Side-chain recognition between a nanobody and a thioredoxin domain-containing protein

The target is a thioredoxin domain-containing protein from Siphonobacter, or possibly one domain of it.

Target sequence: MKAFEIVGPSQNLESVIRPVLLVFFGEAPAKALAGLVQKVKEEMERIRRGPVDVLGIESLYHPEVVRSFNVTIFPAFVLVEQGMERWRYEGMLNPEQLETALATPS

Starting nanobody, numbered sequentially: QVKLEESGGGLVQAGGSLRLSCAASGSISRIAMTGWFRQAPGKEREFVADIVLAFPAIYYADSVKGRFTIYRDNYKNTVYLQMNSLKPEDTAVYYCNANLPGSFPIYWGQGTQVTVSS

The two are predicted to dock like this:
Amino acid sequence: MKAFEIVGPSQNLESVIRPVLLVFFGEAPAKALAGLVQKVKEEMERIRRGPVDVLGIESLYHPEVVRSFNVTIFPAFVLVEQGMERWRYEGMLNPEQLETALATPS
Amino acid sequence: QVKLEESGGGLVQAGGSLRLSCAASGSISRIAMTGWFRQAPGKEREFVADIVLAFPAIYYADSVKGRFTIYRDNYKNTVYLQMNSLKPEDTAVYYCNANLPGSFPIYWGQGTQVTVSS
Repeated sequence: MKAFEIVGPSQNLESVIRPVLLVFFGEAPAKALAGLVQKVKEEMERIRRGPVDVLGIESLYHPEVVRSFNVTIFPAFVLVEQGMERWRYEGMLNPEQLETALATPS
Repeated sequence: QVKLEESGGGLVQAGGSLRLSCAASGSISRIAMTGWFRQAPGKEREFVADIVLAFPAIYYADSVKGRFTIYRDNYKNTVYLQMNSLKPEDTAVYYCNANLPGSFPIYWGQGTQVTVSS
């Protein structure tokens, strides 16, 4: 698991506590993957029994975020909760495989 | 629709300071991430800073660390870039951008000119 470096003013506690699914996009348009990402979000919320926010990270526009997570294969999916990386999958993720992918130790 | 409006650019002598503002308006609920890019004449856009509210984190390009500070007004959808110790190489059009939760289109402002004279 990977902890974040936090530099800046404190945020409200609710936004820090809620899980965030980071979706890293390479050169492919983020819009082309929107349907897939929505299905992954919904399945993850079902499995985890709770809300998961989604945040898209385009590598051209957020190079330091990409570097911070050491993402080299796109797309990539990274679950962050309470300032810690809980799970990741680098590459195209089939929603039907999500339950198995989440059970695999990181 | 979301609209971003930059302001605060101008002409300043080297060693001076400017504060840029990026105000979001329109049909927006919350901004999850805001950042700044800049583009000098004849060059590609260059990352300057990101503020990510979701976990939270702040990122800077190496060329601006220690001189620039990104921060947010807690009561407004406005993000600021405080630029200190300005150098002629900081001369560029500065663009803000924003990402919203559950949205994939990145929103861009139209830019504000910063000119640093020797």

Every structure and binding outcome here is computed; none has been measured.

Each variant is compared with the template, the best design so far. The first carries Phe104→Pro in the nanobody's CDR3, and the model output is impaired binding. Phe104 lies against a hydrophobic patch formed by the target's Phe25, Ala30, Ala34, Val37 and Gly56. Proline, whose short ring folds back onto its own backbone, makes no lasting contact there. The nanobody's Pro101 picks up the target's Asp53, but this apparently cannot compensate for leaving the patch bare. Phe104 stays.

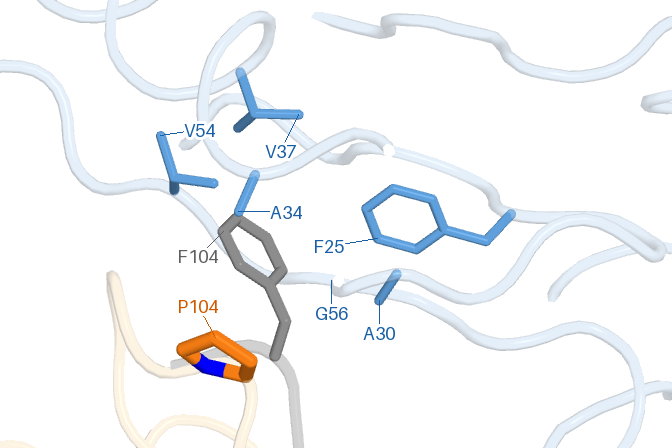
Phe104→Pro beside the target's Phe25, Ala30, Ala34 and Val37, with the old side chain in gray, the new one in orange and target residues in blue. Dashes in these pictures mark polar contacts in a single prediction; some don't hold up in repeat predictions, and the text doesn't count them.

For predicted binding, Met33→Trp in CDR1 is severely detrimental. The flexible methionine fits against the target's Leu55, Ile57 and His62, whereas with tryptophan the complex cannot be placed reliably. A rigid double ring is probably too large for this space, and the mutation is discarded.

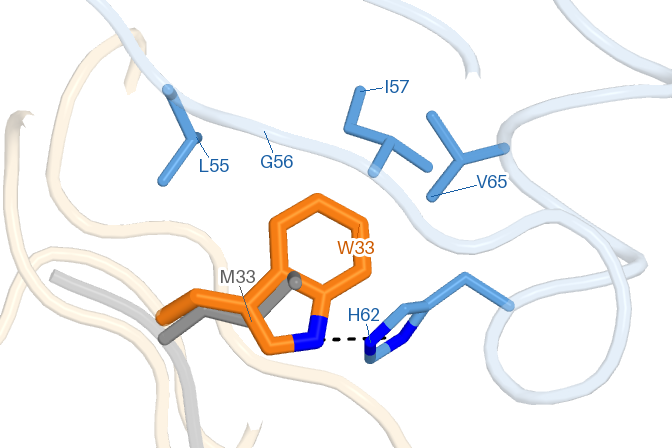
Met33→Trp with the target's Leu55, Ile57 and His62.

The predicted effect of Phe104→Ile is that binding gets neither stronger nor weaker. Isoleucine keeps the contacts with the target's Phe25, Ala30, Ala34 and Val37, giving up only Gly56. The patch thus seems to need hydrophobic coverage more than aromaticity. With nothing gained, the template keeps phenylalanine.

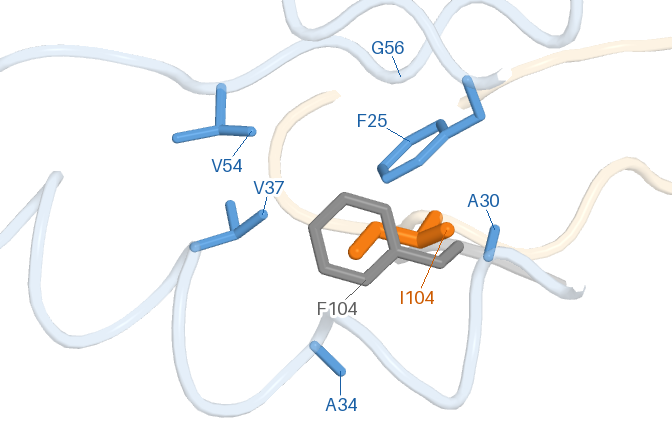
Phe104→Ile with the target's Phe25, Ala30, Ala34, Val37 and Gly56.

With Ile58→Phe in CDR2, the model gives impaired binding. Isoleucine only grazes the target's Val7, while phenylalanine rests on both Ile6 and Val7. The added contact does not explain the loss, and shows that touching more of the target need not help. Ile58 is retained.

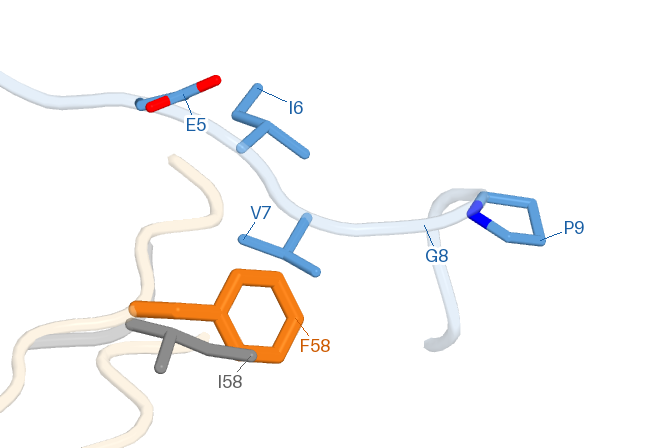
Ile58→Phe with the target's Glu5, Ile6 and Val7.

Pro101→Lys in CDR3 is predicted to be beneficial. Proline only brushes the target's Val54, but the long lysine side chain lies against the target's Asp53. A positive charge beside this carboxylate is a plausible source of the gain, although removing proline may also free the loop's backbone. This variant becomes the template.

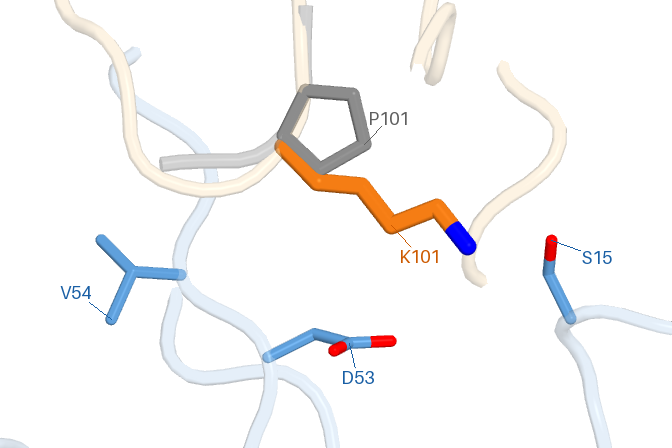
Pro101→Lys with the target's Asp53 and Val54.

The effect of Asp50→Gly/Phe55→Leu/Ala57→Ser/Gly102→Lys, in CDR2 and CDR3, is predicted to be much weaker binding. In the template, Asp50 hydrogen-bonds to the target's His62, and Phe55 sits among the target's Phe4, Leu22, Phe69 and Val80. Ala57 skims the target's Ile6, while Gly102 pairs with the target's Val54 backbone. The variant yields no dependable binding geometry. Losing the Asp50 hydrogen bond could contribute, but no single mutation can be blamed, and the set is dropped.

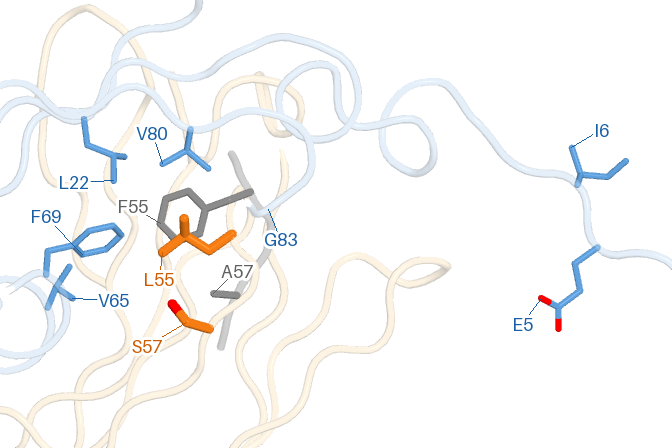
Phe55→Leu/Ala57→Ser with the target's Ile6, Leu22, Phe69 and Val80.

The model output for Ala54→Pro/Pro56→Gly/Ala57→Arg/Phe104→Pro is greatly impaired binding. The nanobody shifts on the target, yet CDR2 stays engaged. Pro54 keeps alanine's contact with the target's Val20, Gly56 trades packing on the target's Leu13 for a backbone hydrogen bond with Val7, and Arg57 reaches the target's Phe4. Pro104 again leaves the hydrophobic patch uncovered. Since that mutation is unfavorable alone, it probably accounts for part of the loss. The template stands.

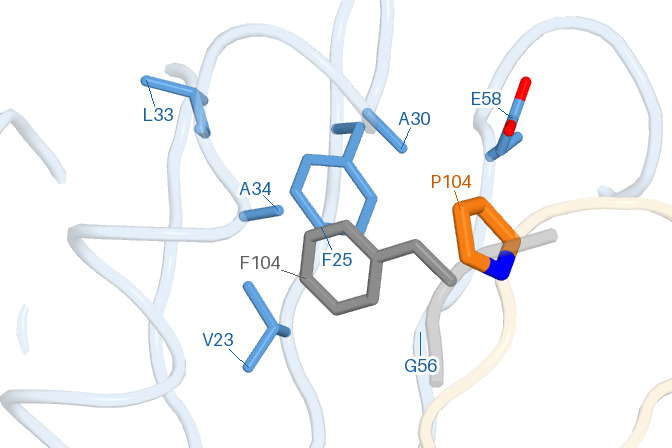
Phe104→Pro with the target's Phe25, Ala30, Ala34 and Gly56.

For modelled binding, the CDR2 combination Phe55→Met/Ala57→Leu/Ile58→Leu/Tyr59→Asn is detrimental. Met55 loses the target's Leu22 and gains Gly83, while Leu57 spreads over the target's Phe4, Ser68 and Phe69. Leu58 lacks the backbone hydrogen bond to the target's Val7 that Ile58 makes in this template. Asn59 still hydrogen-bonds to the target's Ser68 and touches Glu64, but no longer packs against Val65 and Ser68 as the tyrosine ring does.

The nanobody also moves, breaking the bond from its Asp50 to the target's His62 and the contact of its framework Phe37 with the target's Tyr61. These scattered losses seem to outweigh the new packing, and the variant is set aside.

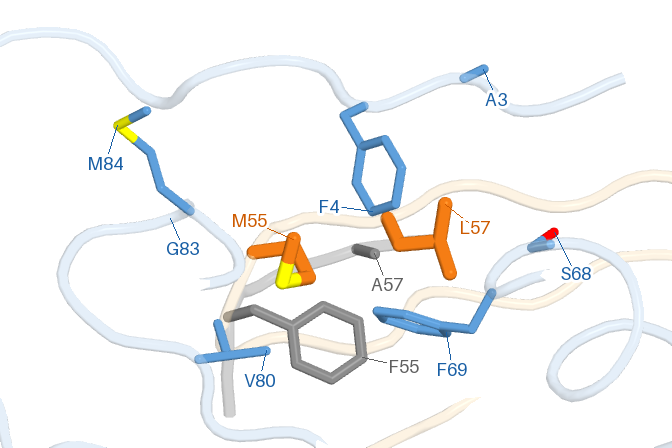
Phe55→Met/Ala57→Leu with the target's Phe4, Ser68, Phe69 and Val80.

Binding is expected to get much weaker with Asp50→Phe/Val52→Phe/Ile58→Val/Tyr59→Val, all in CDR2. No trustworthy complex emerges, so any explanation rests on the template. There, Asp50 bonds to the target's His62, Val52 lies close to the target's Leu55, Ile58 pairs with the target's Val7, and Tyr59 covers the target's Glu64, Val65 and Ser68. Two new rings may crowd the interface, while the side chains at 50 and 59 can no longer form hydrogen bonds. None of these mutations is kept.

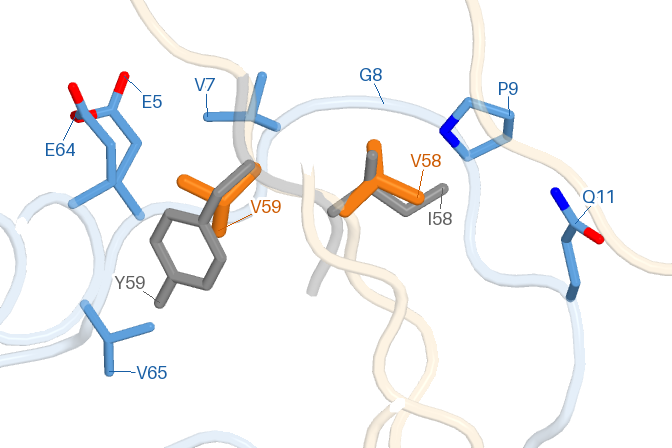
Tyr59→Val/Ile58→Val laid onto the template's pose, with the target's Val7, Glu64 and Val65.

The model output for Met33→Leu/Ile58→Thr/Asn99→Glu/Phe104→Pro, spanning all three CDRs, is impaired binding. In a shifted complex, Leu33 retains only His62 of methionine's target partners, and Thr58 touches the target's Val7 without the backbone hydrogen bond. Asn99 bonds to the backbone of the target's Gly56, whereas Glu99 turns to His62. The nanobody's Tyr59 loses its bond to the target's Ser68, and Pro104 once more finds no stable partner. The uncovered patch is a reasonable suspect, though not the only one. The template is unchanged.

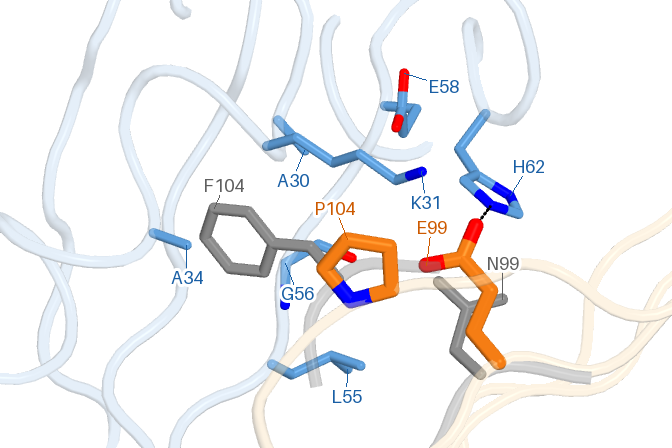
Phe104→Pro/Asn99→Glu with the target's Ala30, Ala34, Gly56 and His62.

Pro56→Arg in CDR2 is neutral for predicted binding. Proline rests on the target's Leu13, while arginine makes only glancing contact with Val16. That so different a side chain is tolerated suggests that this position contributes little. Proline remains.

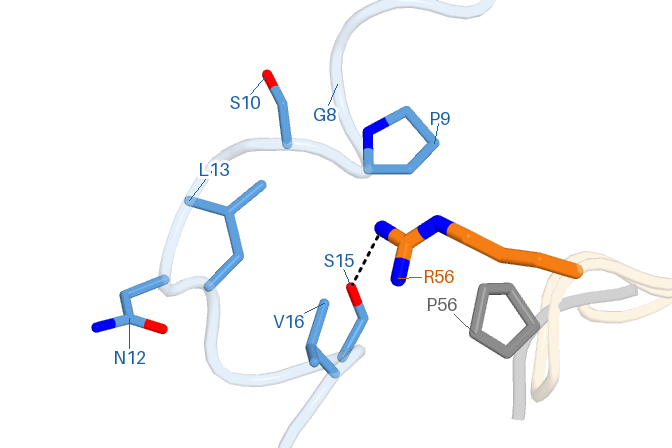
Pro56→Arg with the target's Leu13 and Val16.

The predicted effect of Phe55→Leu alone is stronger binding. Leucine meets the same hydrophobic cluster as phenylalanine, the target's Phe4, Leu22, Phe69 and Val80. Elsewhere, the nanobody's Ala57 gains the target's Phe4 and its Thr69 gains the target's Pro9. The smaller side chain may let CDR2 settle more closely. The mutation enters the template, although it earlier belonged to an unfavorable set, which illustrates how a combination can conceal a useful change.

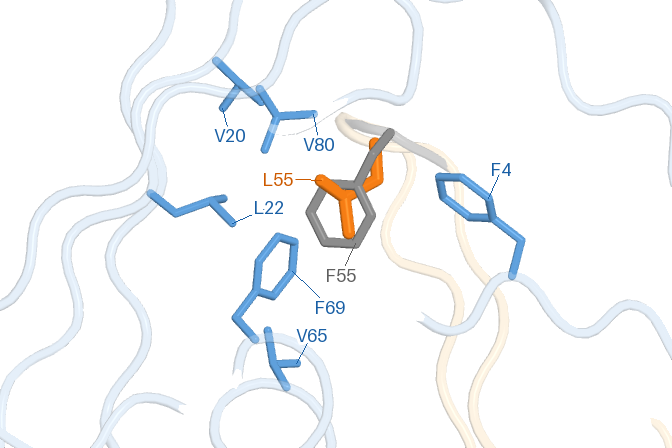
Phe55→Leu with the target's Phe4, Leu22, Phe69 and Val80.

The model output for Met33→Leu/Ala54→Val/Ala57→Arg/Gly102→Asn is improved binding. Leu33 preserves methionine's contacts with the target's Leu55 and His62, and the larger Val54 adds the target's Leu55 to the existing contact with Val20. Arg57 lies across the target's Phe4 and Phe69 and hydrogen-bonds to Ser68, a mixed surface suited to a long side chain with a polar tip. Asn102 keeps glycine's backbone pairing with the target's Val54, adds hydrogen bonds to that backbone and to Asp53, and touches Lys41.

The nanobody shifts, releasing the target's Val7, Pro9 and Leu13, while its Phe104 gains contact with the target's Ala34. The added packing and hydrogen bonds plausibly outweigh the losses, but the credit cannot be divided among the mutations. All four pass into the template.

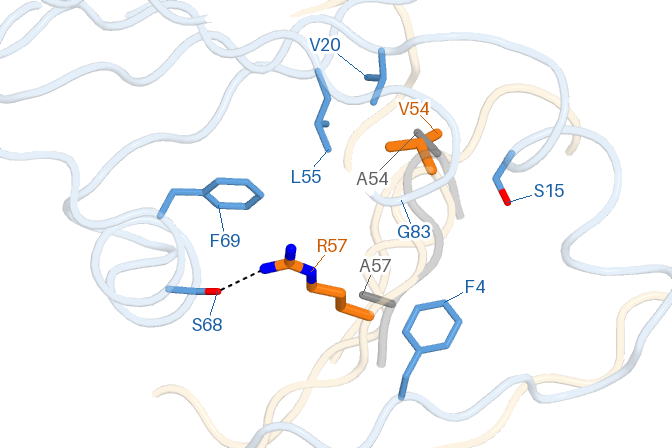
Ala57→Arg/Ala54→Val with the target's Phe4, Val20, Leu55, Ser68 and Phe69.

For computed binding, Leu55→Ile in CDR2 is neutral. In this template, leucine touches the target's Leu22, Phe69 and Val80. Isoleucine, which branches closer to the backbone, keeps only Phe69 but forms a backbone hydrogen bond with the target's Gly83. The nanobody's Tyr59 also gains the target's Ala3, and its Lys76 forms a salt bridge with the target's Glu14. Gains and losses appear to cancel, and leucine stays.

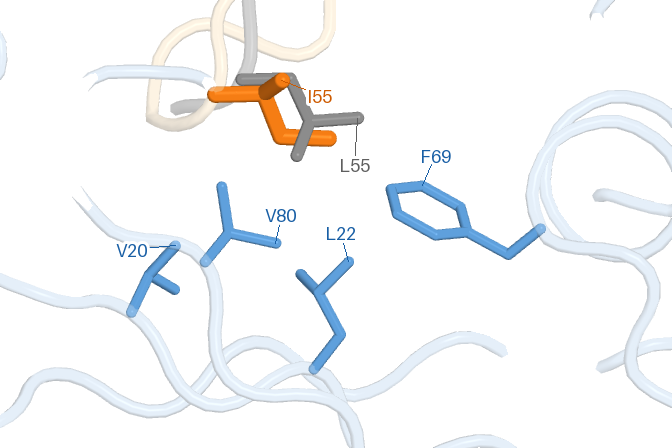
Leu55→Ile with the target's Leu22, Phe69 and Val80.

The effect of Asp50→Ser/Tyr59→Ser/Asn102→Pro/Phe104→Leu is expected to be much weaker binding. Ser50 replaces an unfavorable closeness of like charges with a hydrogen bond to the target's Glu64, but gives up His62. Ser59 keeps only Glu64 of tyrosine's target partners. Pro102, lacking both a backbone NH and a polar side chain, loses every hydrogen bond to the target's Asp53 and Val54.

Leu104 makes no lasting contact in the displaced complex, and the nanobody's Lys101 leaves the target's Asp53. Since isoleucine is tolerated at 104, this may reflect disruption of CDR3 more than leucine itself. The variant is not carried forward.

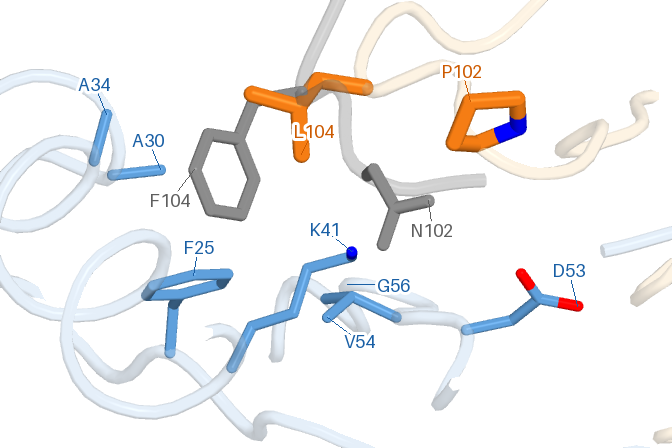
Phe104→Leu/Asn102→Pro with the target's Phe25, Ala34, Asp53 and Val54.

With Asn102→Trp in CDR3, the model gives impaired binding. Tryptophan keeps the backbone pairing with the target's Val54 and rests against that residue, but loses asparagine's additional hydrogen bonds and its contact with the target's Lys41. The nanobody moves, and its Arg57 leaves the target's Phe69. This charged part of the target seems better served by a small polar amide than by a large ring, so Asn102 is retained.

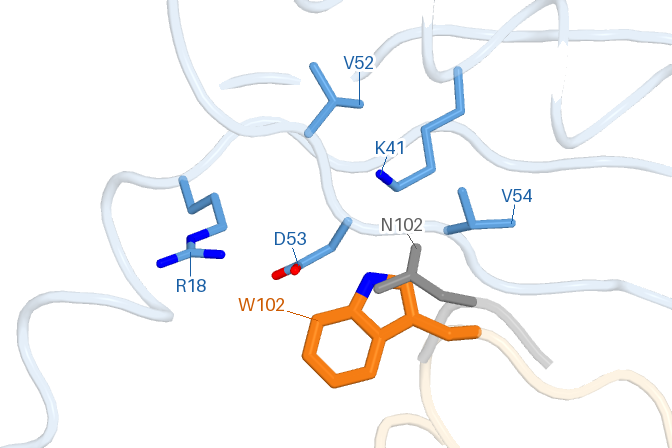
Asn102→Trp with the target's Lys41, Asp53 and Val54.

Phe104→Trp is predicted to be neutral. Tryptophan covers the target's Phe25, Ala34, Val37 and Gly56, exchanging Ala30 for Val54. The patch evidently accommodates a larger ring without rewarding it, and the template keeps phenylalanine.

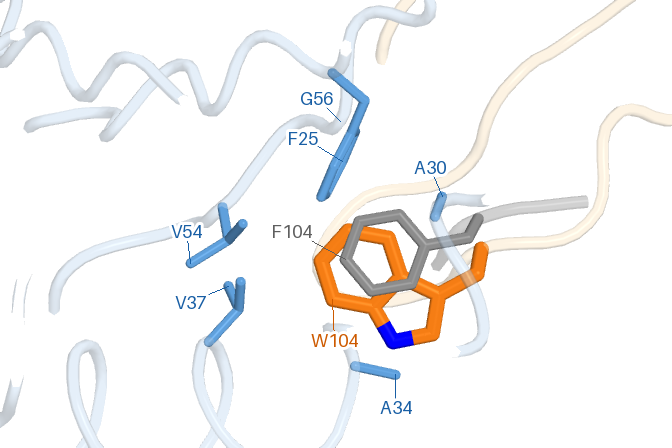
Phe104→Trp with the target's Phe25, Ala34, Val37, Val54 and Gly56.

The effect of Ser29→Arg/Leu33→Ile/Ile58→Val/Tyr59→Arg, in CDR1 and CDR2, is predicted to be much weaker binding. In the template, Ser29 has no stable partner and Ile58 only grazes the target's Ala3 and Glu5. Leu33 sits against the target's Leu55 and His62, and Tyr59 against the target's Glu64, Val65 and Ser68. The variant has no reliably modelled complex, so the changes at the well-engaged positions 33 and 59 are only suspects. The set is discarded.

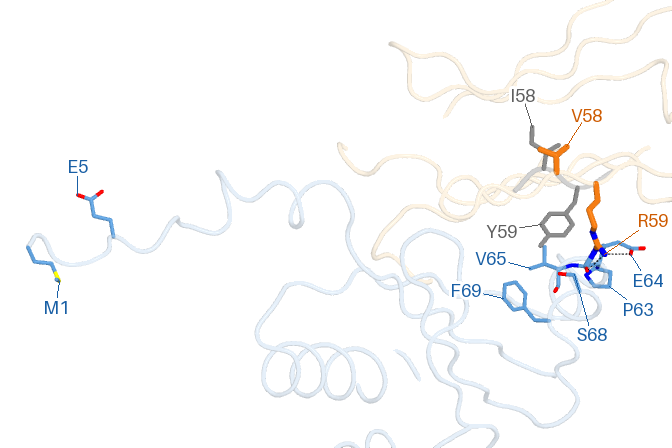
Tyr59→Arg/Ile58→Val with the target's Glu5, Glu64, Val65 and Ser68.

The best design overall carries Met33→Leu/Ala54→Val/Phe55→Leu/Ala57→Arg/Pro101→Lys/Gly102→Asn. It is predicted to bind far better than the starting nanobody, and its interface is modelled with confidence.

Final sequence: QVKLEESGGGLVQAGGSLRLSCAASGSISRIALTGWFRQAPGKEREFVADIVLVLPRIYYADSVKGRFTIYRDNYKNTVYLQMNSLKPEDTAVYYCNANLKNSFPIYWGQGTQVTVSS

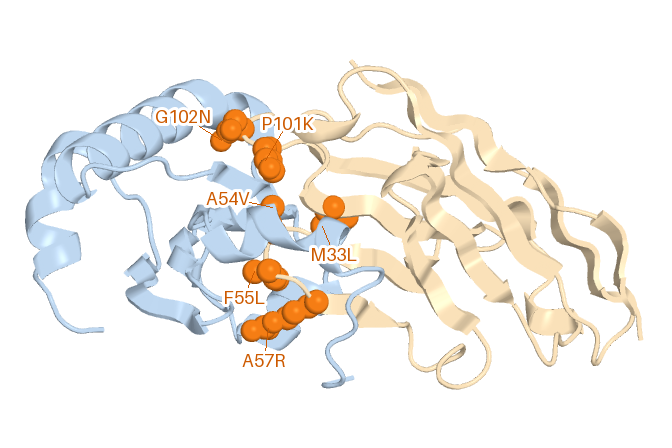
The whole final complex, with the target in pale blue, the nanobody in pale orange and the side chains that differ from the start as orange spheres.

The predictions favor a binder that covers two hydrophobic sites and secures them with polar contacts. The patch around the target's Phe25, Ala34 and Val37 takes phenylalanine, isoleucine or tryptophan at nanobody position 104, but not proline. The site around the target's Leu22, Phe69 and Val80 prefers leucine to phenylalanine at 55, with isoleucine about equal to leucine. Val54 and Arg57 flank it in the best design, although neither is tested alone.

Beside the target's Asp53, the predictions favor lysine at 101, which forms a salt bridge in the final complex, and asparagine over tryptophan at 102, with the backbone paired to the target's Val54. Position 33 suits methionine or leucine against the target's Leu55 and His62. The nanobody's Phe37, Ile106 and Trp108 gather on the target's Tyr61 and remain untested. Asp50 and Tyr59, which hydrogen-bond to the target's His62 and Ser68, are best preserved: every variant replacing either is predicted to bind worse, though always in company with other mutations. Large rings at 33, 58 and 102 are to be avoided.